# Nanobody replacements against a PAAR motif-containing protein

The target is a PAAR motif-containing protein from Saccharopolyspora.

Target sequence: MTGKLIDATTALHCPHGGRISAASGSSAVRVDGRQARTAADVFTVIGCPLMINGHRDPCLTVRWNPPSQAVLVDGVPLLLDSTDGQCFGADLVPRGRPVVRGGSEVSSR

Starting nanobody, numbered sequentially along its chain: QVQLVESGGGLVQPGRSLRLSCAASGYTGTILYGAWYRQAPGKQRELVASIDYYGSTNYADSVKGRFTISRDNGKNTVYLQMNSLKPEDTAVYYCNVEGYEYWGQGTQVTVSS

Predicted complex (target, then binder):
């Protein structure tokens, strides 16, 4: 399994440039001194500029779908930049995949 | 620091075409989001077209079928191809990248016989 670890320093955005952040206190999991992001963390989007039919219709939340062989810490899947994910607007309308900028290399040996 | 340089505006006759360009200099990485807005005299600024990170586009109803937004990630440039121009397309056109983060100074488009 390869990919860059998503951690607290990783820049995450919706496809429209909104900022994705994890809720305060979501994860205490650390990998190599970094605060890892996991599938158990709650992610929200702030500042998405998307407008549909003249009305703001921004991305609001993110859901990740890690694979069955994802690396687990304390039973919870770690997130990598290769992890499948989806941004959602109001009423859970899908708005596209999260954009990951940065992160730390994680490789299986 | 990031600068946006808009170009391609001008005076043209109805039915002609223009291509607007917005080049982001000083920006590292791939542009997340690109948009063109316009503002005619006495009117509010309106979204004309947008293109997201994965290439998905959105257009104002008044320009669908006539205008095409595109991007060149290798040059960090966003384009607006404007075909079949009408007098009501006359406005100052503004480039925006990454939502409200970065704006250009605007380029005048005038469609008049």
């Amino acid at each position: 399994m390869t990919g860059k670890l998503i951690d607290a320093t990783t820049a995450l955005h919706c496809p429209h440039g909104g900022r994705i952040s994890a809720a305060s206190g979501s994860s205490a999991v650390r990998v190599d001194g970094r605060q890892a992001r996991t599938a158990a963390d709650v992610f929200t989007v702030i500042g998405c500029p998307l407008m549909i039919n003249g009305h703001r219709d921004p991305c609001l939340t993110v859901r990740w779908n890690p694979p069955s062989q994802a690396v687990l810490v304390d039973g919870v899947p770690l997130l990598l930049d290769s992890t499948d994910g989806q941004c959602f607007g109001a009423d859970l309308v899908p708005r596209g995949r999260p954009v990951v900028r940065g992160g730390s290399e994680v490789s299986s040996r | 620091q990031v600068q946006l340089v808009e170009s391609g505006g001008g005076l043209v006759q109805p039915g002609r075409s223009l291509r607007l360009s917005c080049a982001a200099s000083g920006y590292t990485g791939t542009i997340l989001y690109g948009a063109w807005y316009r503002q005619a005299p006495g009117k509010q600024r309106e979204l004309v077209a947008s293109i997201d990170y994965y290439g998905s586009t959105n257009y104002a109803d008044s320009v669908k079928g006539r205008f095409t937004i595109s991007r060149d990630n290798g040059k960090n440039t966003v384009y607006l191809q404007m075909n079949s121009l009408k007098p009501e397309d006359t406005a100052v056109y503004y480039c925006n990248v990454e939502g409200y983060e970065y704006w250009g100074q605007g380029t005048q488009v005038t469609v008049s016989s």

All structures and binding effects described here are computed predictions, not experimental measurements.

## 1. Y53L and Y54D

With Y53L and Y54D in the nanobody's CDR2, predicted binding is much weaker than for the parent, here the starting design. Y53 rests against target P15 and V99 and shares a main-chain hydrogen bond with P15. Y54 lies against target P15, R97 and V99 and hydrogen-bonds to the backbone of R97 and P98. The variant cannot be placed reliably. Losing both rings may leave this largely nonpolar patch poorly covered, and neither replacement is kept.

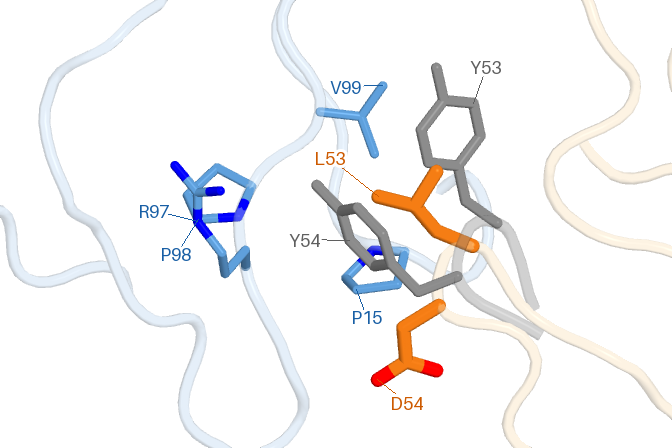
Y53L and Y54D laid onto the parent's pose near target P15, R97, P98 and V99, with old side chains gray, new ones orange and target residues blue. In every panel, a dashed line is a polar contact in that particular model; the text goes by what most predictions agree on, which may be fewer bonds.

## 2. L32W and D52F

Pairing L32W in CDR1 with D52F in CDR2 makes predicted binding much weaker. In the parent, L32 sits against target strand residues H13, G17, V99 and R101, while D52 meets loop residues P15 and H16. No dependable binding mode emerges for the variant. Either large ring could crowd the interface, but their effects cannot be separated.

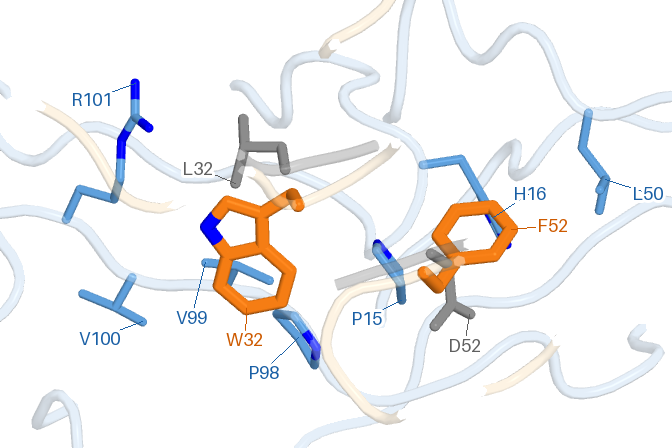
L32W and D52F superimposed on the parent's pose, with target P15, H16, V99 and R101.

## 3. Y53F

The CDR2 replacement Y53F gives much weaker predicted binding, and the position of the nanobody becomes uncertain. Phenylalanine lacks only the tyrosine hydroxyl and could in principle keep both the packing on target P15 and V99 and the main-chain bond to P15. The parent's contacts therefore do not explain the loss.

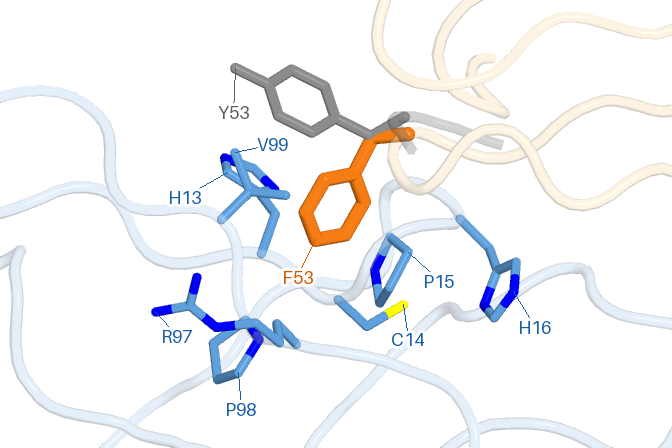
Y53F overlaid on the parent's pose, with target P15, H16 and V99.

## 4. G99M

Predicted binding is weaker with G99M in CDR3. The nanobody's G99 only grazes target H16 and P49, and the methionine variant has no well-defined pose. A long side chain may not fit here, or the loop may need the backbone freedom of glycine.

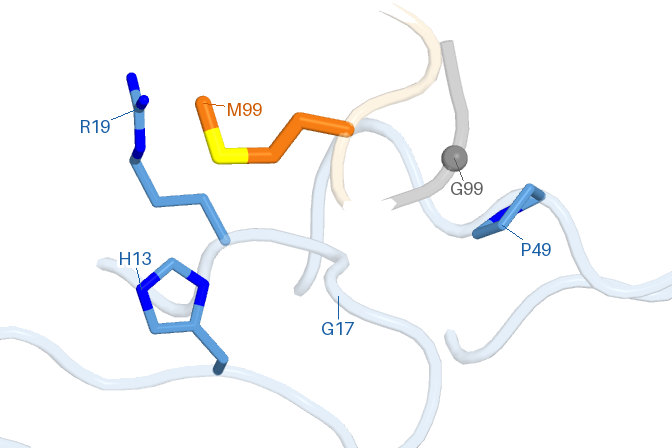
G99M placed in the parent's pose, near target H13, G17, R19 and P49.

## 5. D52N

For D52N in CDR2, predicted binding is much weaker. D52 lies against target P15 and H16, whereas the variant's contacts are unresolved. Asparagine is nearly the same size as aspartate but is neutral and swaps an acceptor oxygen for a donor group. This suggests that the carboxylate itself suits the site next to the target histidine.

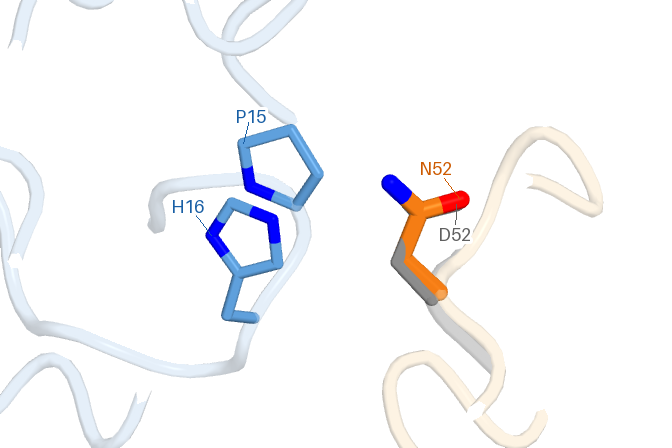
D52N superimposed on the parent's pose beside target P15 and H16.

## 6. L32S and Y54N

Together, L32S in CDR1 and Y54N in CDR2 lead to much weaker predicted binding, with no reliable pose. The parent's L32 and Y54 both touch target V99, and Y54 also bonds to the backbone of target R97 and P98. Smaller polar side chains probably cover this surface less well, although either replacement could be responsible.

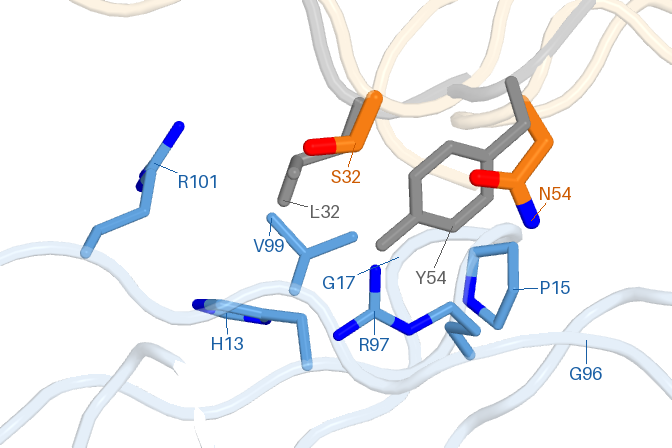
L32S and Y54N laid onto the parent's pose, with target H13, P15, R97, V99 and R101.

## 7. Y54V

Predicted binding is much weaker when Y54V is made alone in CDR2, and the arrangement of the complex is uncertain. Valine is nonpolar, but it is short and has no side-chain hydrogen-bonding group. It probably cannot reproduce the tyrosine's reach across target P15, R97 and V99 or its bonds to the backbone of R97 and P98. The starting design remains the parent.

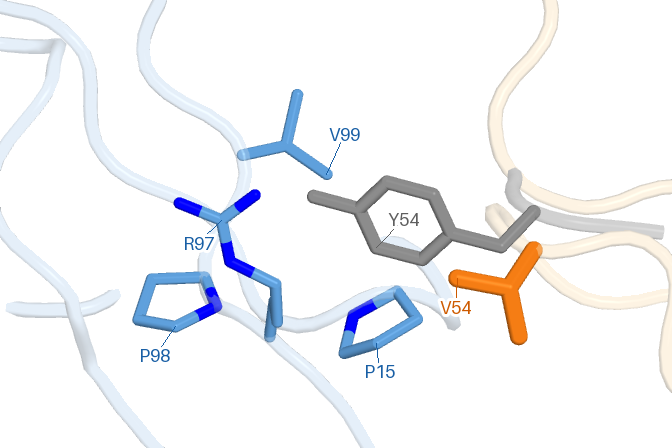
Y54V overlaid on the parent's pose, near target P15, R97, P98 and V99.

## 8. T30P and Y33L

With T30P and Y33L in CDR1, predicted binding is stronger. L33 packs against target H16 and P49 as the tyrosine did, so an aromatic ring is not needed for these contacts. T30's backbone hydrogen bond to target R101 gives way to a glancing contact from P30, while the backbone of nanobody T28 gains a bond to that arginine.

Proline may stiffen CDR1, and leucine may fit the target's loops better, but the gain belongs to the pair. Both replacements pass into the new parent.

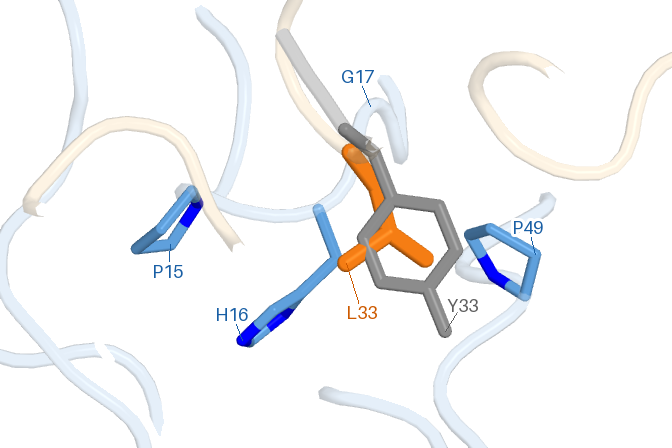
Y33L with target P15, H16, G17 and P49.

## 9. Y27F

Y27F in CDR1 gives stronger predicted binding. The parent's Y27 packs against target R101 and hydrogen-bonds to it, whereas F27 only brushes it, and the backbone bond from nanobody T28 to R101 also disappears. These losses do not account for the gain, though they show that neither bond is essential in the model. Y27F is carried forward, so the parent now contains Y27F, T30P and Y33L.

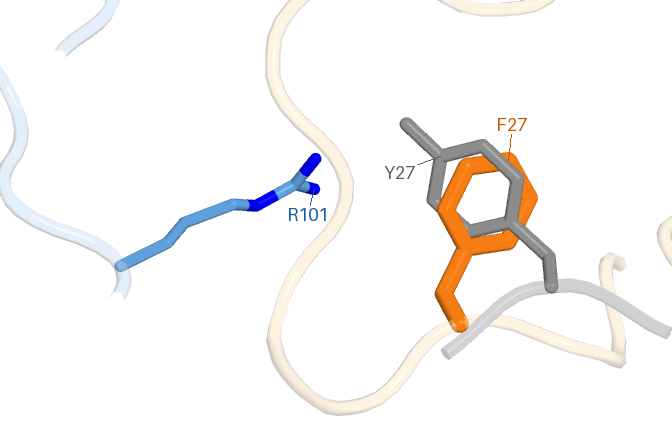
Y27F next to target R101.

## 10. L33I and D52E

Combining L33I in CDR1 with D52E in CDR2 results in much weaker predicted binding. I33 still touches target H16 but loses P49. E52 stays against target P15 and H16 but lacks the hydrogen bond to H16 that D52 makes in the current parent.

Elsewhere, nanobody N58 gains a bond to the backbone of target M51, and nanobody Y100 meets P49, without offsetting the loss. Since both replacements preserve chemical class, the result suggests that branching at position 33, length at position 52, or both are important.

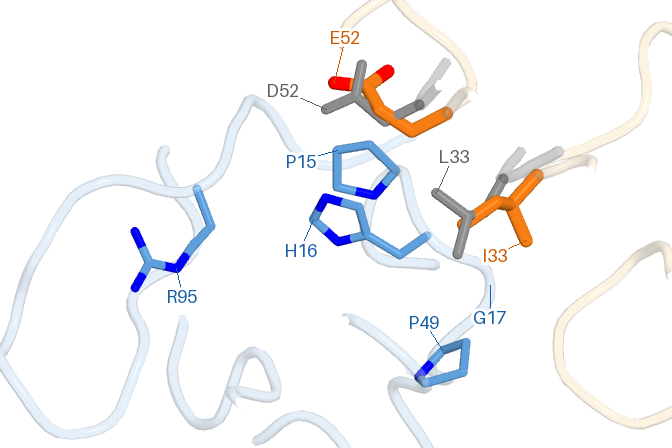
L33I and D52E with target P15, H16, G17, P49 and R95.

## 11. F27M and Y54F

Predicted binding becomes much weaker with F27M in CDR1 and Y54F in CDR2, and the variant has no trustworthy pose. F27 makes only marginal contact with target R101. F54 retains a ring but lacks the hydroxyl that presumably bonds to the backbone of target R97 and P98. That loss is a plausible cause, but an effect of F27M cannot be excluded.

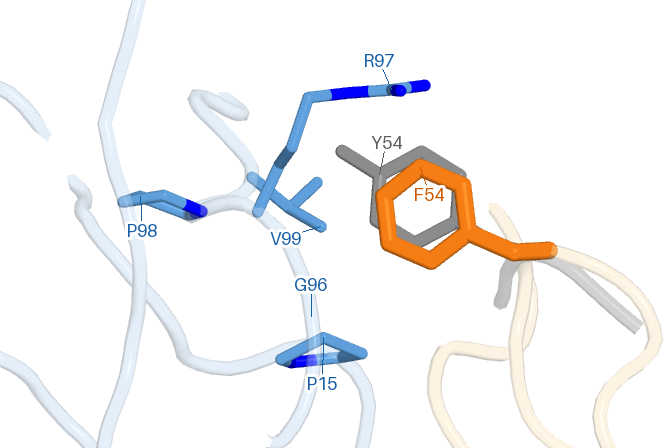
Y54F laid onto the parent's pose, with target P15, R97, P98 and V99.

## 12. Y53V

Y53V in CDR2 leaves predicted binding essentially unchanged, and the parent is retained. V53 still packs on target P15 but loses the contact with V99 and the main-chain bond to P15. Tyrosine is thus not indispensable in this parent. The contacts do not reveal why valine is tolerated here when phenylalanine is not in the starting design.

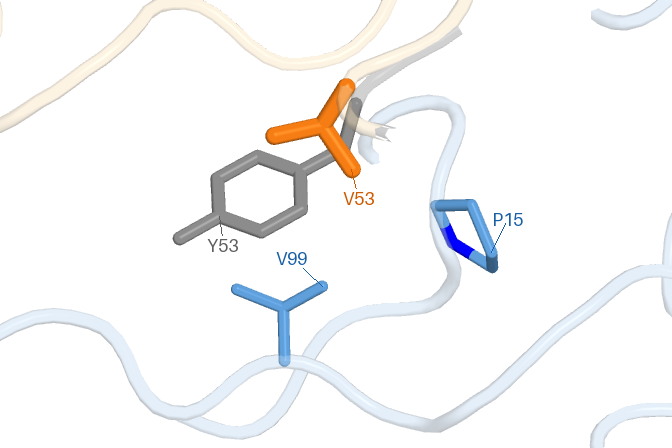
Y53V with target P15 and V99.

## 13. E98V

The CDR3 replacement E98V makes predicted binding much weaker. E98 forms a salt bridge with target R101, which a short, uncharged valine cannot reproduce, and the variant's placement is unreliable. The charge pair probably helps anchor the nanobody, in contrast to the dispensable bond between Y27 and the same arginine.

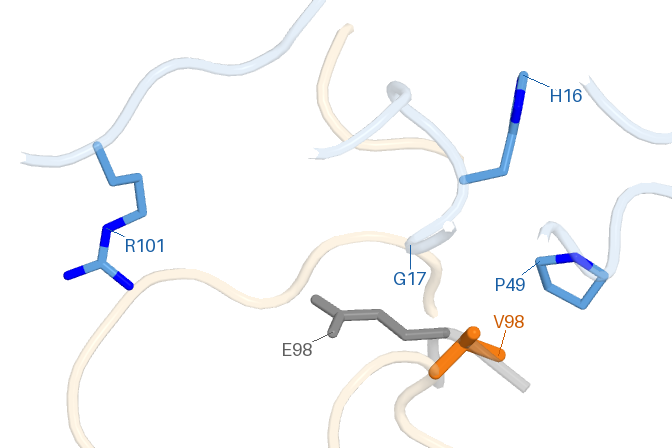
E98V with target H16, G17, P49 and R101.

## 14. L32E and L33F

With the adjacent CDR1 replacements L32E and L33F, predicted binding is much weaker and no clear pose is found. The parent's L32 touches target H13, H16, G17, V99 and R101, and L33 touches H16 and P49. Despite the nearby arginine, glutamate may be costly to bury where leucine sits, and the phenylalanine ring may fit less well than leucine. This step cannot distinguish the two.

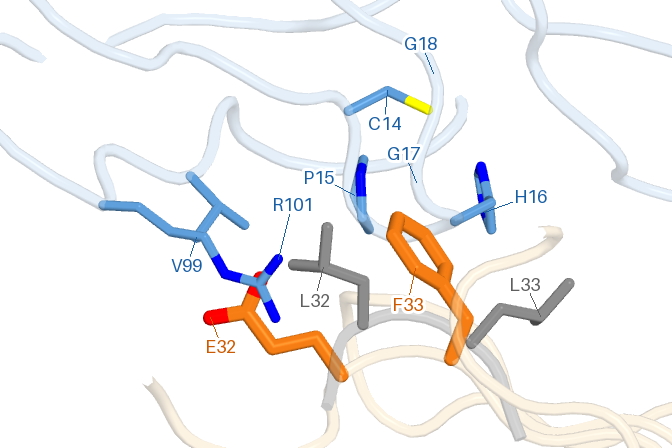
L32E and L33F superimposed on the parent's pose, with target H16, G17, V99 and R101.

## 15. L33H

Predicted binding is much weaker for L33H in CDR1. H33 keeps the contact with target H16 but loses P49, which nanobody Y100 now touches instead. Isoleucine shows the same pattern in step 10, suggesting that position 33 works best when its own side chain spans both target loops.

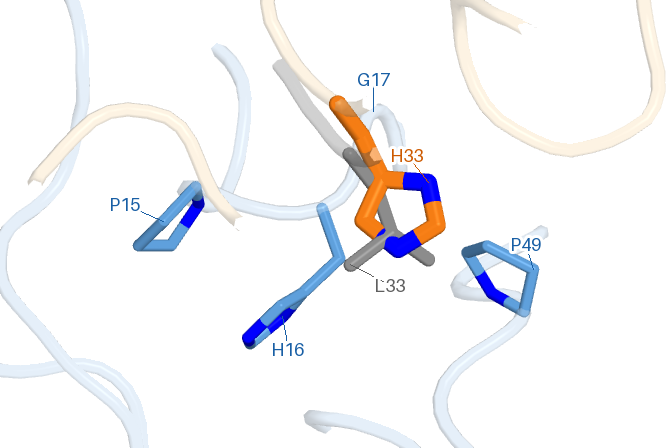
L33H with target P15, H16, G17 and P49.

## 16. N58S

N58S in CDR2 yields weaker predicted binding. N58 lightly contacts target L50, M51 and I52, while S58 forms a hydrogen bond to the backbone of M51. The contacts offer no clear reason for the decline, and an added bond at this site is evidently no guarantee of improvement.

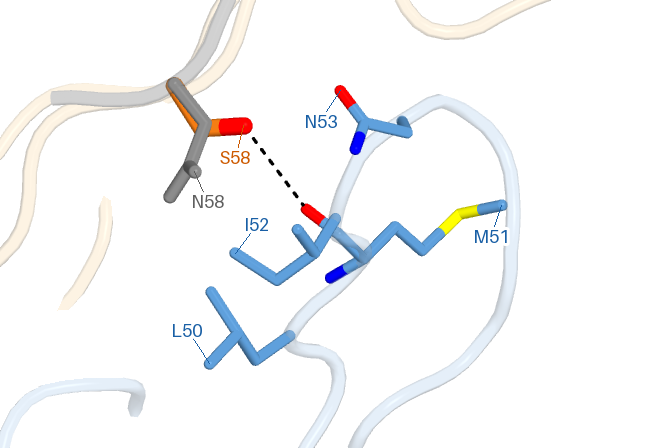
N58S with target L50, M51, I52 and N53.

## 17. L33S

With L33S in CDR1, predicted binding is much weaker. S33 touches target H16 and gains a hydrogen bond to its backbone, but no longer reaches P49, which again meets nanobody Y100. This supports the inference that packing across H16 and P49 is worth more than a polar bond to H16. The parent is unchanged.

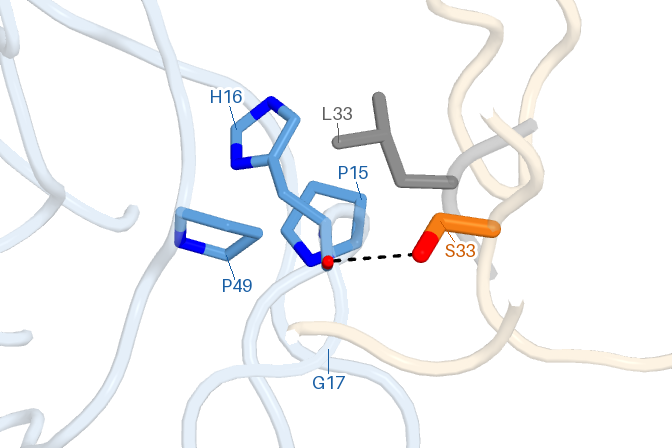
L33S with target P15, H16, G17 and P49.

## Final design

The best design is the product of step 9, carrying Y27F, T30P and Y33L, all in CDR1. Its predicted binding is much stronger than that of the starting design, although confidence in the modelled interface is moderate. In this model, the backbone of P30 hydrogen-bonds to target R101, and framework residue L47 rests against target M51.

Final sequence: QVQLVESGGGLVQPGRSLRLSCAASGFTGPILLGAWYRQAPGKQRELVASIDYYGSTNYADSVKGRFTISRDNGKNTVYLQMNSLKPEDTAVYYCNVEGYEYWGQGTQVTVSS

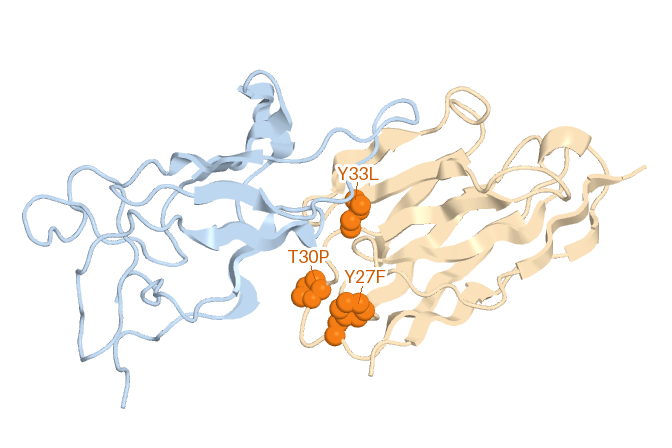
The final complex, with the target pale blue, the nanobody pale orange and side chains that differ from the start shown as orange spheres.

## What the predictions favor

The modelled interface rests mainly on nanobody positions 32, 33, 52, 53, 54 and 98. The predictions favor a nonpolar side chain at 33 that reaches both target H16 and P49, with leucine preferred to histidine or serine. They favor aspartate at 52 beside target H16, and glutamate at 98 paired with target R101. At 54 they favor tyrosine, which combines packing on target P15, R97 and V99 with bonds to the target's backbone.

Leucine at 32 covers the target's strands around V99 and is best retained, although its alternatives are tested only in pairs. Position 53 packs on target P15 and accepts tyrosine or valine, while phenylalanine fares poorly in the starting design. At the edge of the interface, the predictions favor F27, P30 in combination with L33, N58 and G99.

The replacements to avoid are those that remove the charge at 52 or 98, shorten the side chain at 54, withdraw position 33 from target P49, or put a long side chain at 99. New hydrogen bonds from serine at 33 or 58 do not improve predicted binding, so preserving the packing and the acidic residues appears more useful than adding polar contacts.